The target was a DUF433 domain-containing protein from Pedobacter, possibly a single domain of it.

Target sequence: MKSQESKLLERITFIPGLMGGKPTIRGNRFTVIDIMELLSSGMTHEQILEEHPILEADDIKAALVFSTKQLRDEYVSSPVFQTIQKYNFVLKFPAINLQEI

Starting minibinder sequence: PPPYATYIVNFEEASDARLEALGAAALEYIREQDPEYAEVLEELLREFESPRERAKAILLNVLAFQPEEEQ

In silico complex, binder last:
Amino acid sequence: MKSQESKLLERITFIPGLMGGKPTIRGNRFTVIDIMELLSSGMTHEQILEEHPILEADDIKAALVFSTKQLRDEYVSSPVFQTIQKYNFVLKFPAINLQEI
Amino acid sequence: PPPYATYIVNFEEASDARLEALGAAALEYIREQDPEYAEVLEELLREFESPRERAKAILLNVLAFQPEEEQ
């Protein structure tokens, strides 16, 4: 039985002639970098899915798993790695102490 | 539930202490939102030797769990 990680990564495709061979989402003209740029701009996963109906919720998670592995392996020449390192990220999640973090 | 806090983080410029503190909170949040995905992420995190790089990975992944409305 395949792990959840493996099932997610199956969504990442490398097809010659498609987007220059960049990592794409389930063979569509949509790249991991496109997802990462939307996330870094502050879009929520729900907004991304509404604006891009070809995408599914697991596609966003797949892009993140792939990008996490790029961070672990320090592929500094990768455009995905460069995108992650370049931007200020706006992160929202509940604070334990509502007055400060 | 407590209100969401907003953090602006530059992964290259932020201190180790800031990244590690935010990462710990973000991991708890991911565990609450999707325990199955949290298990995937935690397996990946075991392959990171640097606490700073582990924290970056957690904060990257919290992007999949951003709230529908800004707070």

All structures and binding effects described here were predicted, not measured.

With arginine in place of Ala5, glutamine in place of Ala21 and methionine in place of Tyr29, the binder's predicted association with the target improved. Arg5, in the binder's first strand, kept the backbone hydrogen bond to the target's Phe93 and added contact with its Ala95. In the first helix, Gln21 newly reached the target's Gln99, while Met29 covered its Phe93 and Pro94 as tyrosine had. The longer side chains at 5 and 21 may have extended the interface, although no mutation was tested alone. This variant became the working design.

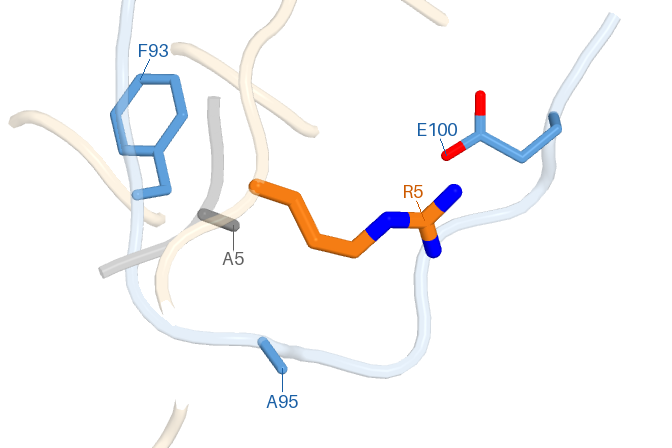
Arginine in place of Ala5 near the target's Phe93, Ala95 and Glu100, with the old side chain gray, the new one orange and target residues blue. Dashes in these pictures mark polar contacts in a single prediction; the text follows the consensus of the predictions, so the two can differ.

Proline in place of Glu12 and glycine in place of Asp34, both in binder loops, strongly disfavored predicted binding. Glu12 had hydrogen-bonded to the target's Gln85, and Asp34 had formed a salt bridge with its Lys61. The variant could not be placed reliably, so its contacts were unknown, but glycine would forfeit the charge pair and might loosen the loop.

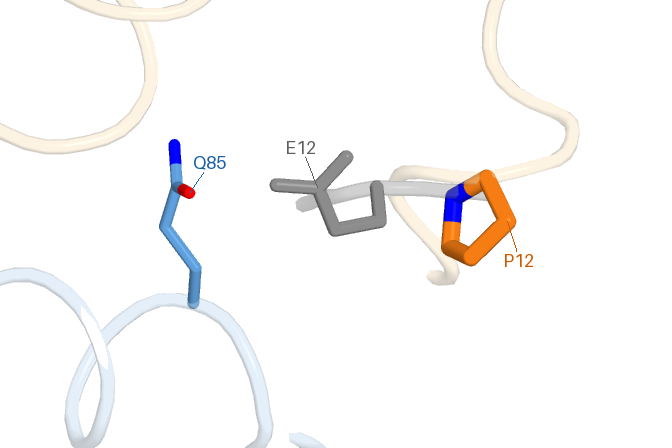
Proline in place of Glu12 beside the target's Gln85, with the variant overlaid on the earlier pose.

With methionine in place of Tyr7, tryptophan in place of Tyr37 and threonine in place of Gln71, the modelled target was engaged worse than by the working design. Met7 preserved the strand pairing with the target's Leu91 and additionally touched its Ile101. Trp37 met the same target residues as tyrosine (Leu8, Lys61 and Val65), and position 71 stayed off the interface. The binder's Val62 lost the target's Phe93, but the contacts offered no clear explanation.

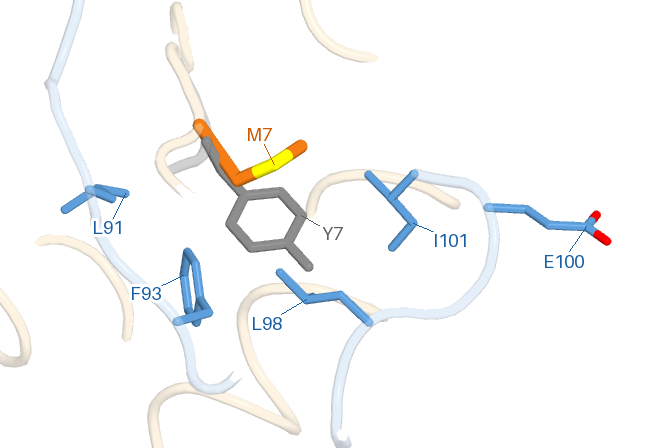
Methionine in place of Tyr7 among the target's Leu91, Phe93, Leu98 and Ile101.

With isoleucine in place of both Val40 and Glu53, computed binding came out stronger than for the working design. Ile40, in the second helix, lay against the target's Gln4 and Glu5 just as valine had. In the third helix, Glu53 had lacked a steady partner, whereas Ile53 reached the target's Leu71. This new hydrophobic contact was the likelier source of the gain, and both mutations were carried forward.

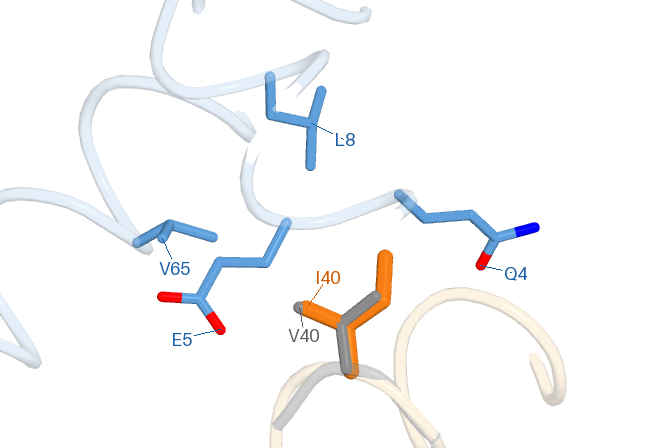
Isoleucine in place of Val40 near the target's Gln4, Glu5, Leu8 and Val65.

Following the introduction of tryptophan in place of Phe48 and leucine in place of Gln66, the target was expected to be bound less well. Trp48 retained the contacts with the target's Thr68, Leu71 and Arg72, but the neighboring binder residue Glu47 lost its salt bridge to Arg72. Leu66 still touched the target's Leu91, yet its nonpolar side chain could not reproduce glutamine's hydrogen bond to the backbone of Lys92. Either polar loss could have contributed.

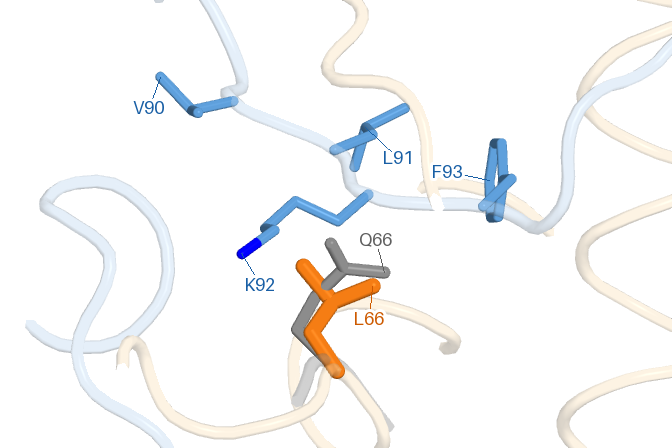
Leucine in place of Gln66 beside the target's Val90, Leu91, Lys92 and Phe93.

For tryptophan in place of Tyr4, glutamate in place of Asn61 and tyrosine in place of Ala64, the model expected binding to fall sharply. Trp4 kept the contacts of tyrosine, and Glu61 still hydrogen-bonded to the target's Thr68 but left its Leu64. Tyr64 retained a backbone hydrogen bond to the target's His45 and spread over its Ile60, Lys61 and Leu64. Despite the added contact, the large ring may have crowded a site suited to alanine, and the new charge at 61 may have been poorly accommodated.

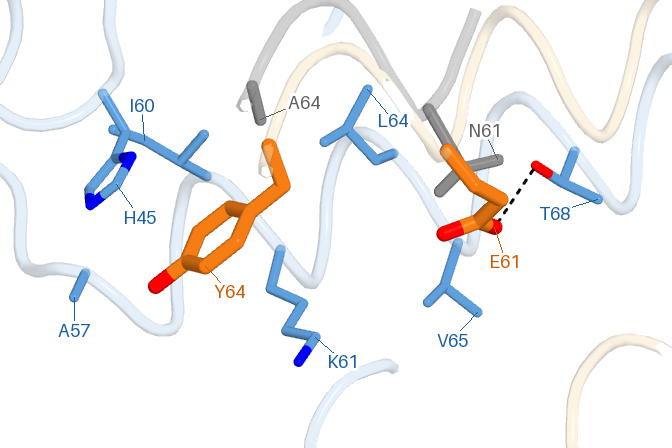
Tyrosine in place of Ala64 and glutamate in place of Asn61 near the target's His45, Ile60, Lys61, Leu64 and Thr68.

With tryptophan in place of Tyr4, isoleucine in place of Phe48 and asparagine in place of Gln66, the modelled association deteriorated. Trp4 again lay along the target's Lys92, Phe93 and Pro94. Ile48 touched only the target's Arg72, giving up Thr68 and Leu71. The shorter Asn66 left the target's Leu91 and Lys92 and hydrogen-bonded to its His45 backbone and Glu46 instead. Both substituted loop residues apparently lacked the reach of the originals.

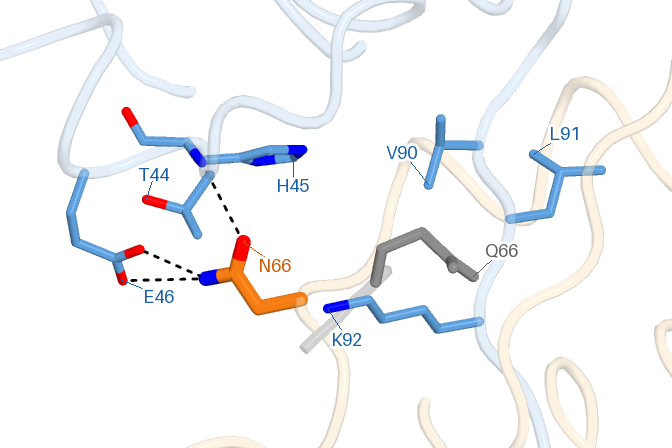
Asparagine in place of Gln66 with the target's His45, Glu46, Leu91 and Lys92.

Arginine in place of Ile40, histidine in place of Ile53 and leucine in place of Ala64 disfavored binding in the prediction. Arg40 only grazed the target's Gln4. His53 traded hydrophobic contact with the target's Leu71 for hydrogen bonds to that residue's backbone and to Asp73, and also touched Phe81. Leu64 of the binder contacted the target's His45 but lost the backbone hydrogen bond to it. The binder's Asp34 and Tyr37 both parted from the target's Lys61, suggesting that the bulkier residues had disturbed the seating of the second helix.

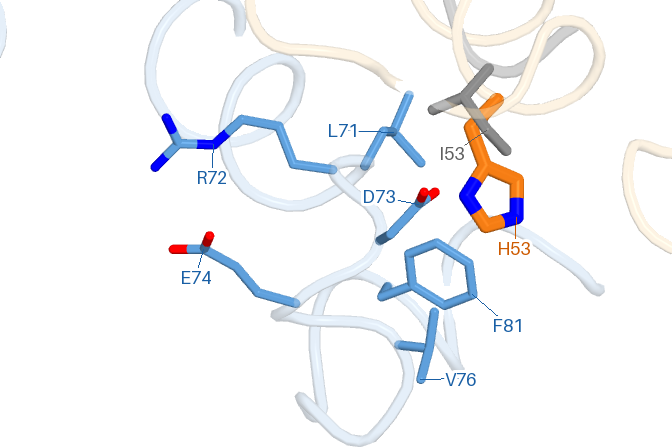
Histidine in place of Ile53 near the target's Leu71, Asp73 and Phe81.

With tryptophan in place of both Phe11 and Tyr37, and threonine in place of Ile40, the target was predicted to be engaged far worse than by the working design. Trp11 still met the target's Phe89, and Trp37 added contact with its Gln4 and Leu8. Thr40 exchanged packing against the target's Gln4 and Glu5 for a hydrogen bond to Gln4, while the binder's Leu60 lost the target's Ile84. Poorer nonpolar fit was plausible, although these modest changes did not explain so large a decline.

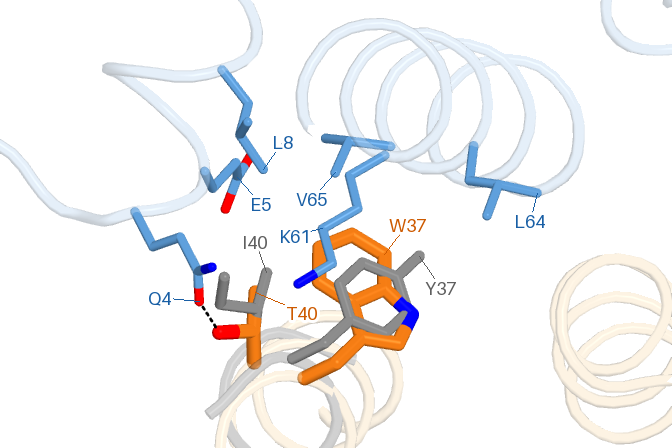
Tryptophan in place of Tyr37 and threonine in place of Ile40 near the target's Gln4, Glu5, Leu8, Lys61 and Val65.

With proline in place of Glu12, valine in place of Ile40 and methionine in place of Lys56, predicted binding came out stronger, and the variant became the working design. Pro12 stayed against the target's Gln85, and the restored Val40 against its Gln4 and Glu5. Lys56 had made no steady contact, but Met56 reached the target's Phe81, a suitable aromatic partner for a flexible nonpolar side chain and a plausible source of the gain. Since proline was tolerated here, its earlier poor showing more likely reflected the accompanying loss of Asp34.

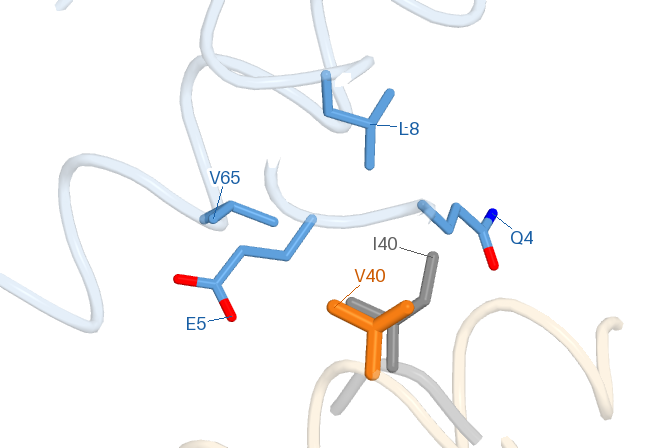
Valine in place of Ile40 near the target's Gln4, Glu5, Leu8 and Val65.

Following the introduction of glutamate in place of Leu63 and alanine in place of Pro67, the target was expected to be bound much less well. Leu63, in the third helix, had rested against the target's Leu39 and Phe89. Glu63 left Leu39 and put a carboxylate beside Phe89 and Leu91, where shedding water without a counter-charge was probably costly. Ala67 also gave up proline's contact with the target's Lys92.

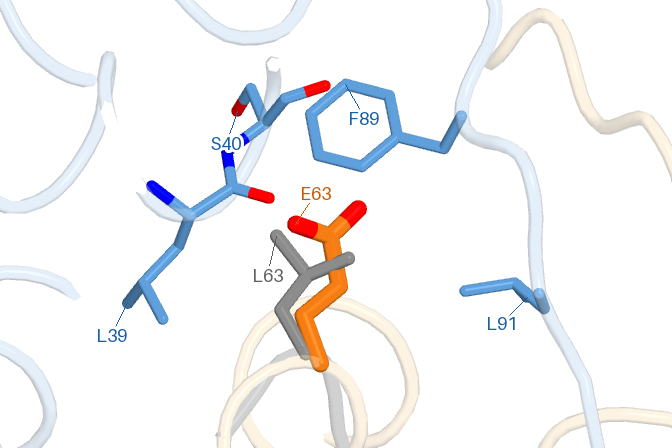
Glutamate in place of Leu63 among the target's Leu39, Ser40, Phe89 and Leu91.

For tyrosine in place of Arg5, arginine in place of Val62 and leucine in place of Pro67, the model expected binding to fall. Tyr5 kept the backbone pairing with the target's Phe93 and touched its Ala95. Arg62 abandoned valine's contact with Phe93 for a hydrogen bond to the target's Lys92 backbone, and Leu67 moved from Lys92 to the target's His45. The new interactions apparently did not repay the lost packing along the target's strand.

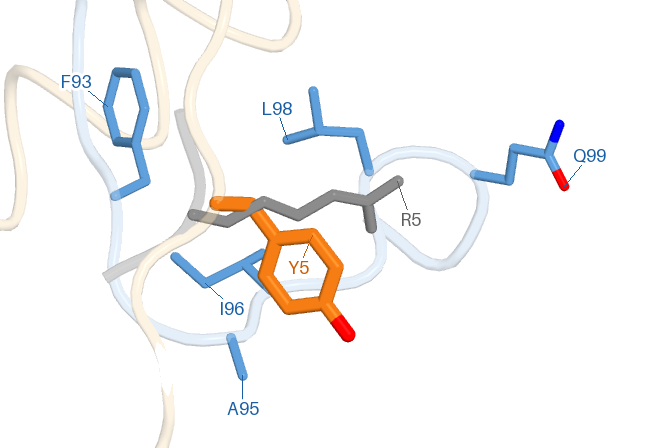
Tyrosine in place of Arg5 near the target's Phe93, Ala95, Ile96 and Leu98.

With lysine in place of Phe11 and glutamate in place of Gln66, the computed association deteriorated greatly. Phe11 had rested on the target's Ile84 and Phe89, whereas Lys11 found no steady partner, and the flanking binder residues Asn10 and Pro12 lost the target's Asn88 and Gln85. Glu66 turned from the target's Leu91 and Lys92 toward its His45. Removing the aromatic anchor probably released the loop around position 11.

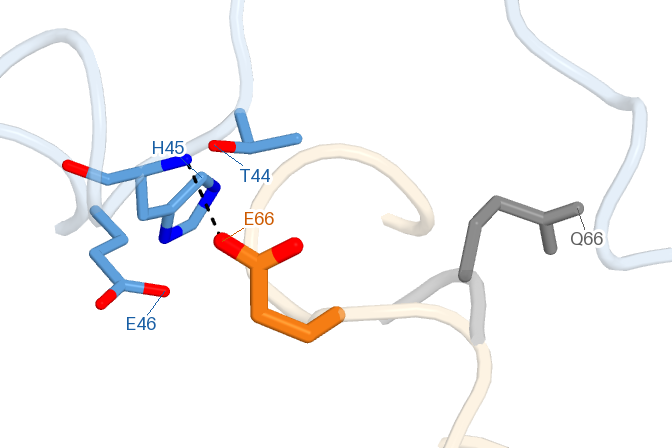
Glutamate in place of Gln66 near the target's Thr44, His45 and Glu46, with the previous binder overlaid on the new pose.

Serine in place of Glu47 and glutamate in place of Gln66 disfavored predicted binding. Ser47, short and uncharged, lost the salt bridge to the target's Arg72 and scarcely reached it. Glu66 again left the target's strand, here hydrogen-bonding to the backbone of its His45 and Glu46; unlike glutamine, a carboxylate cannot donate a hydrogen bond to a backbone carbonyl. The decline was smaller than in the preceding variant, consistent with a substantial role for the binder's Phe11.

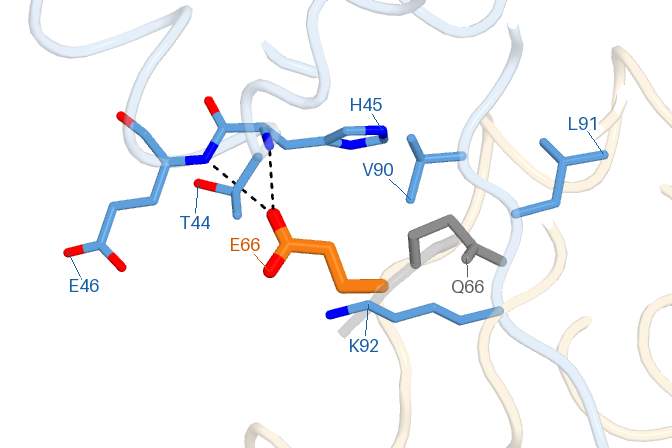
Glutamate in place of Gln66 with the target's Thr44, His45, Glu46, Leu91 and Lys92.

With glutamine in place of Glu47, tyrosine in place of Leu60 and aspartate in place of Glu68, the modelled target was engaged far worse than by the working design. Gln47 reduced the salt bridge with the target's Arg72 to a hydrogen bond. Tyr60 extended beyond the target's Met36 to its Leu64, Ile84 and Phe89, possibly overfilling this hydrophobic site or burying an unpaired hydroxyl. Asp68 lost its packing against the target's Thr44 and Glu46 while remaining close to the latter's like charge.

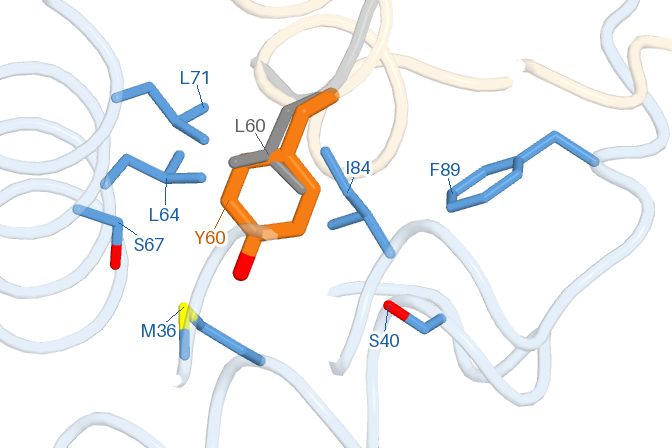
Tyrosine in place of Leu60 among the target's Met36, Leu64, Ile84 and Phe89.

With glutamine in place of Ala26, phenylalanine in place of Leu44 and alanine in place of Leu63, predicted binding came out far weaker. No dependable arrangement of the complex emerged, leaving only the former contacts as a guide. Ala26 had touched the target's Phe93, Leu44 its Val65, Thr68 and Lys69, and Leu63 its Leu39 and Phe89. Enlarging the first two could have caused clashes, while shrinking the third could have left a cavity.

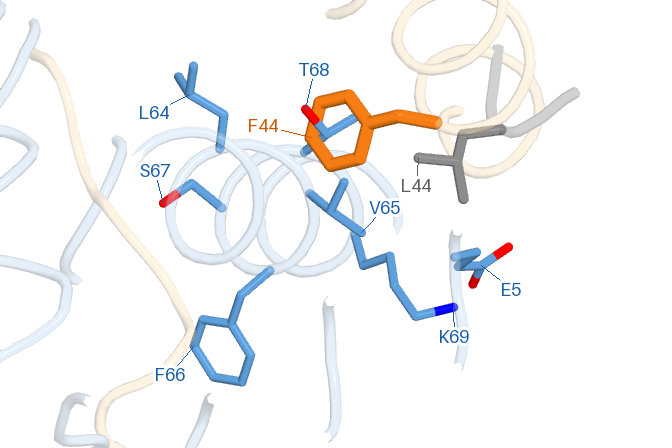
Phenylalanine in place of Leu44 near the target's Val65, Thr68 and Lys69, with the variant overlaid on the earlier pose.

The best design overall carried Arg5, Pro12, Gln21, Met29, Ile53 and Met56, with position 40 back at valine. Its interface was modelled with confidence, and it was predicted to bind far better than the starting design.

Final sequence: PPPYRTYIVNFPEASDARLEQLGAAALEMIREQDPEYAEVLEELLREFESPRIRAMAILLNVLAFQPEEEQ

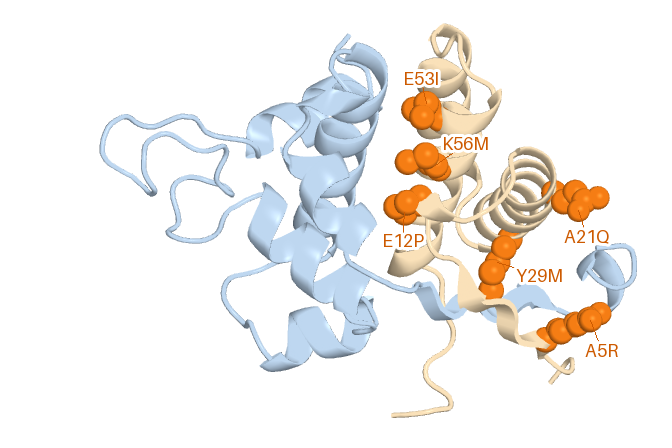
The final complex, with the target pale blue, the binder pale orange and side chains differing from the start as orange spheres.

Overall, the predictions favored a binder whose residues 5, 7 and 9 paired through the backbone with the target's Phe93, Leu91 and Phe89, with nonpolar side chains at 26, 29 and 62 covering Phe93. The target's hydrophobic surface suited phenylalanine at binder positions 11 and 48, leucine at 44, 60 and 63, and valine or isoleucine at 40. Isoleucine at 53 and methionine at 56 extended that coverage to the target's Leu71 and Phe81. The favored polar contacts joined the binder's Asp34, Glu47 and Gln66 to the target's Lys61, Arg72 and Lys92 backbone, respectively. Although mutations were only tested in combination, the predictions argued against removing those contacts, placing charges at binder positions 11, 62 or 63, or adding bulk at 37, 60 or 64, even where larger side chains touched more of the target.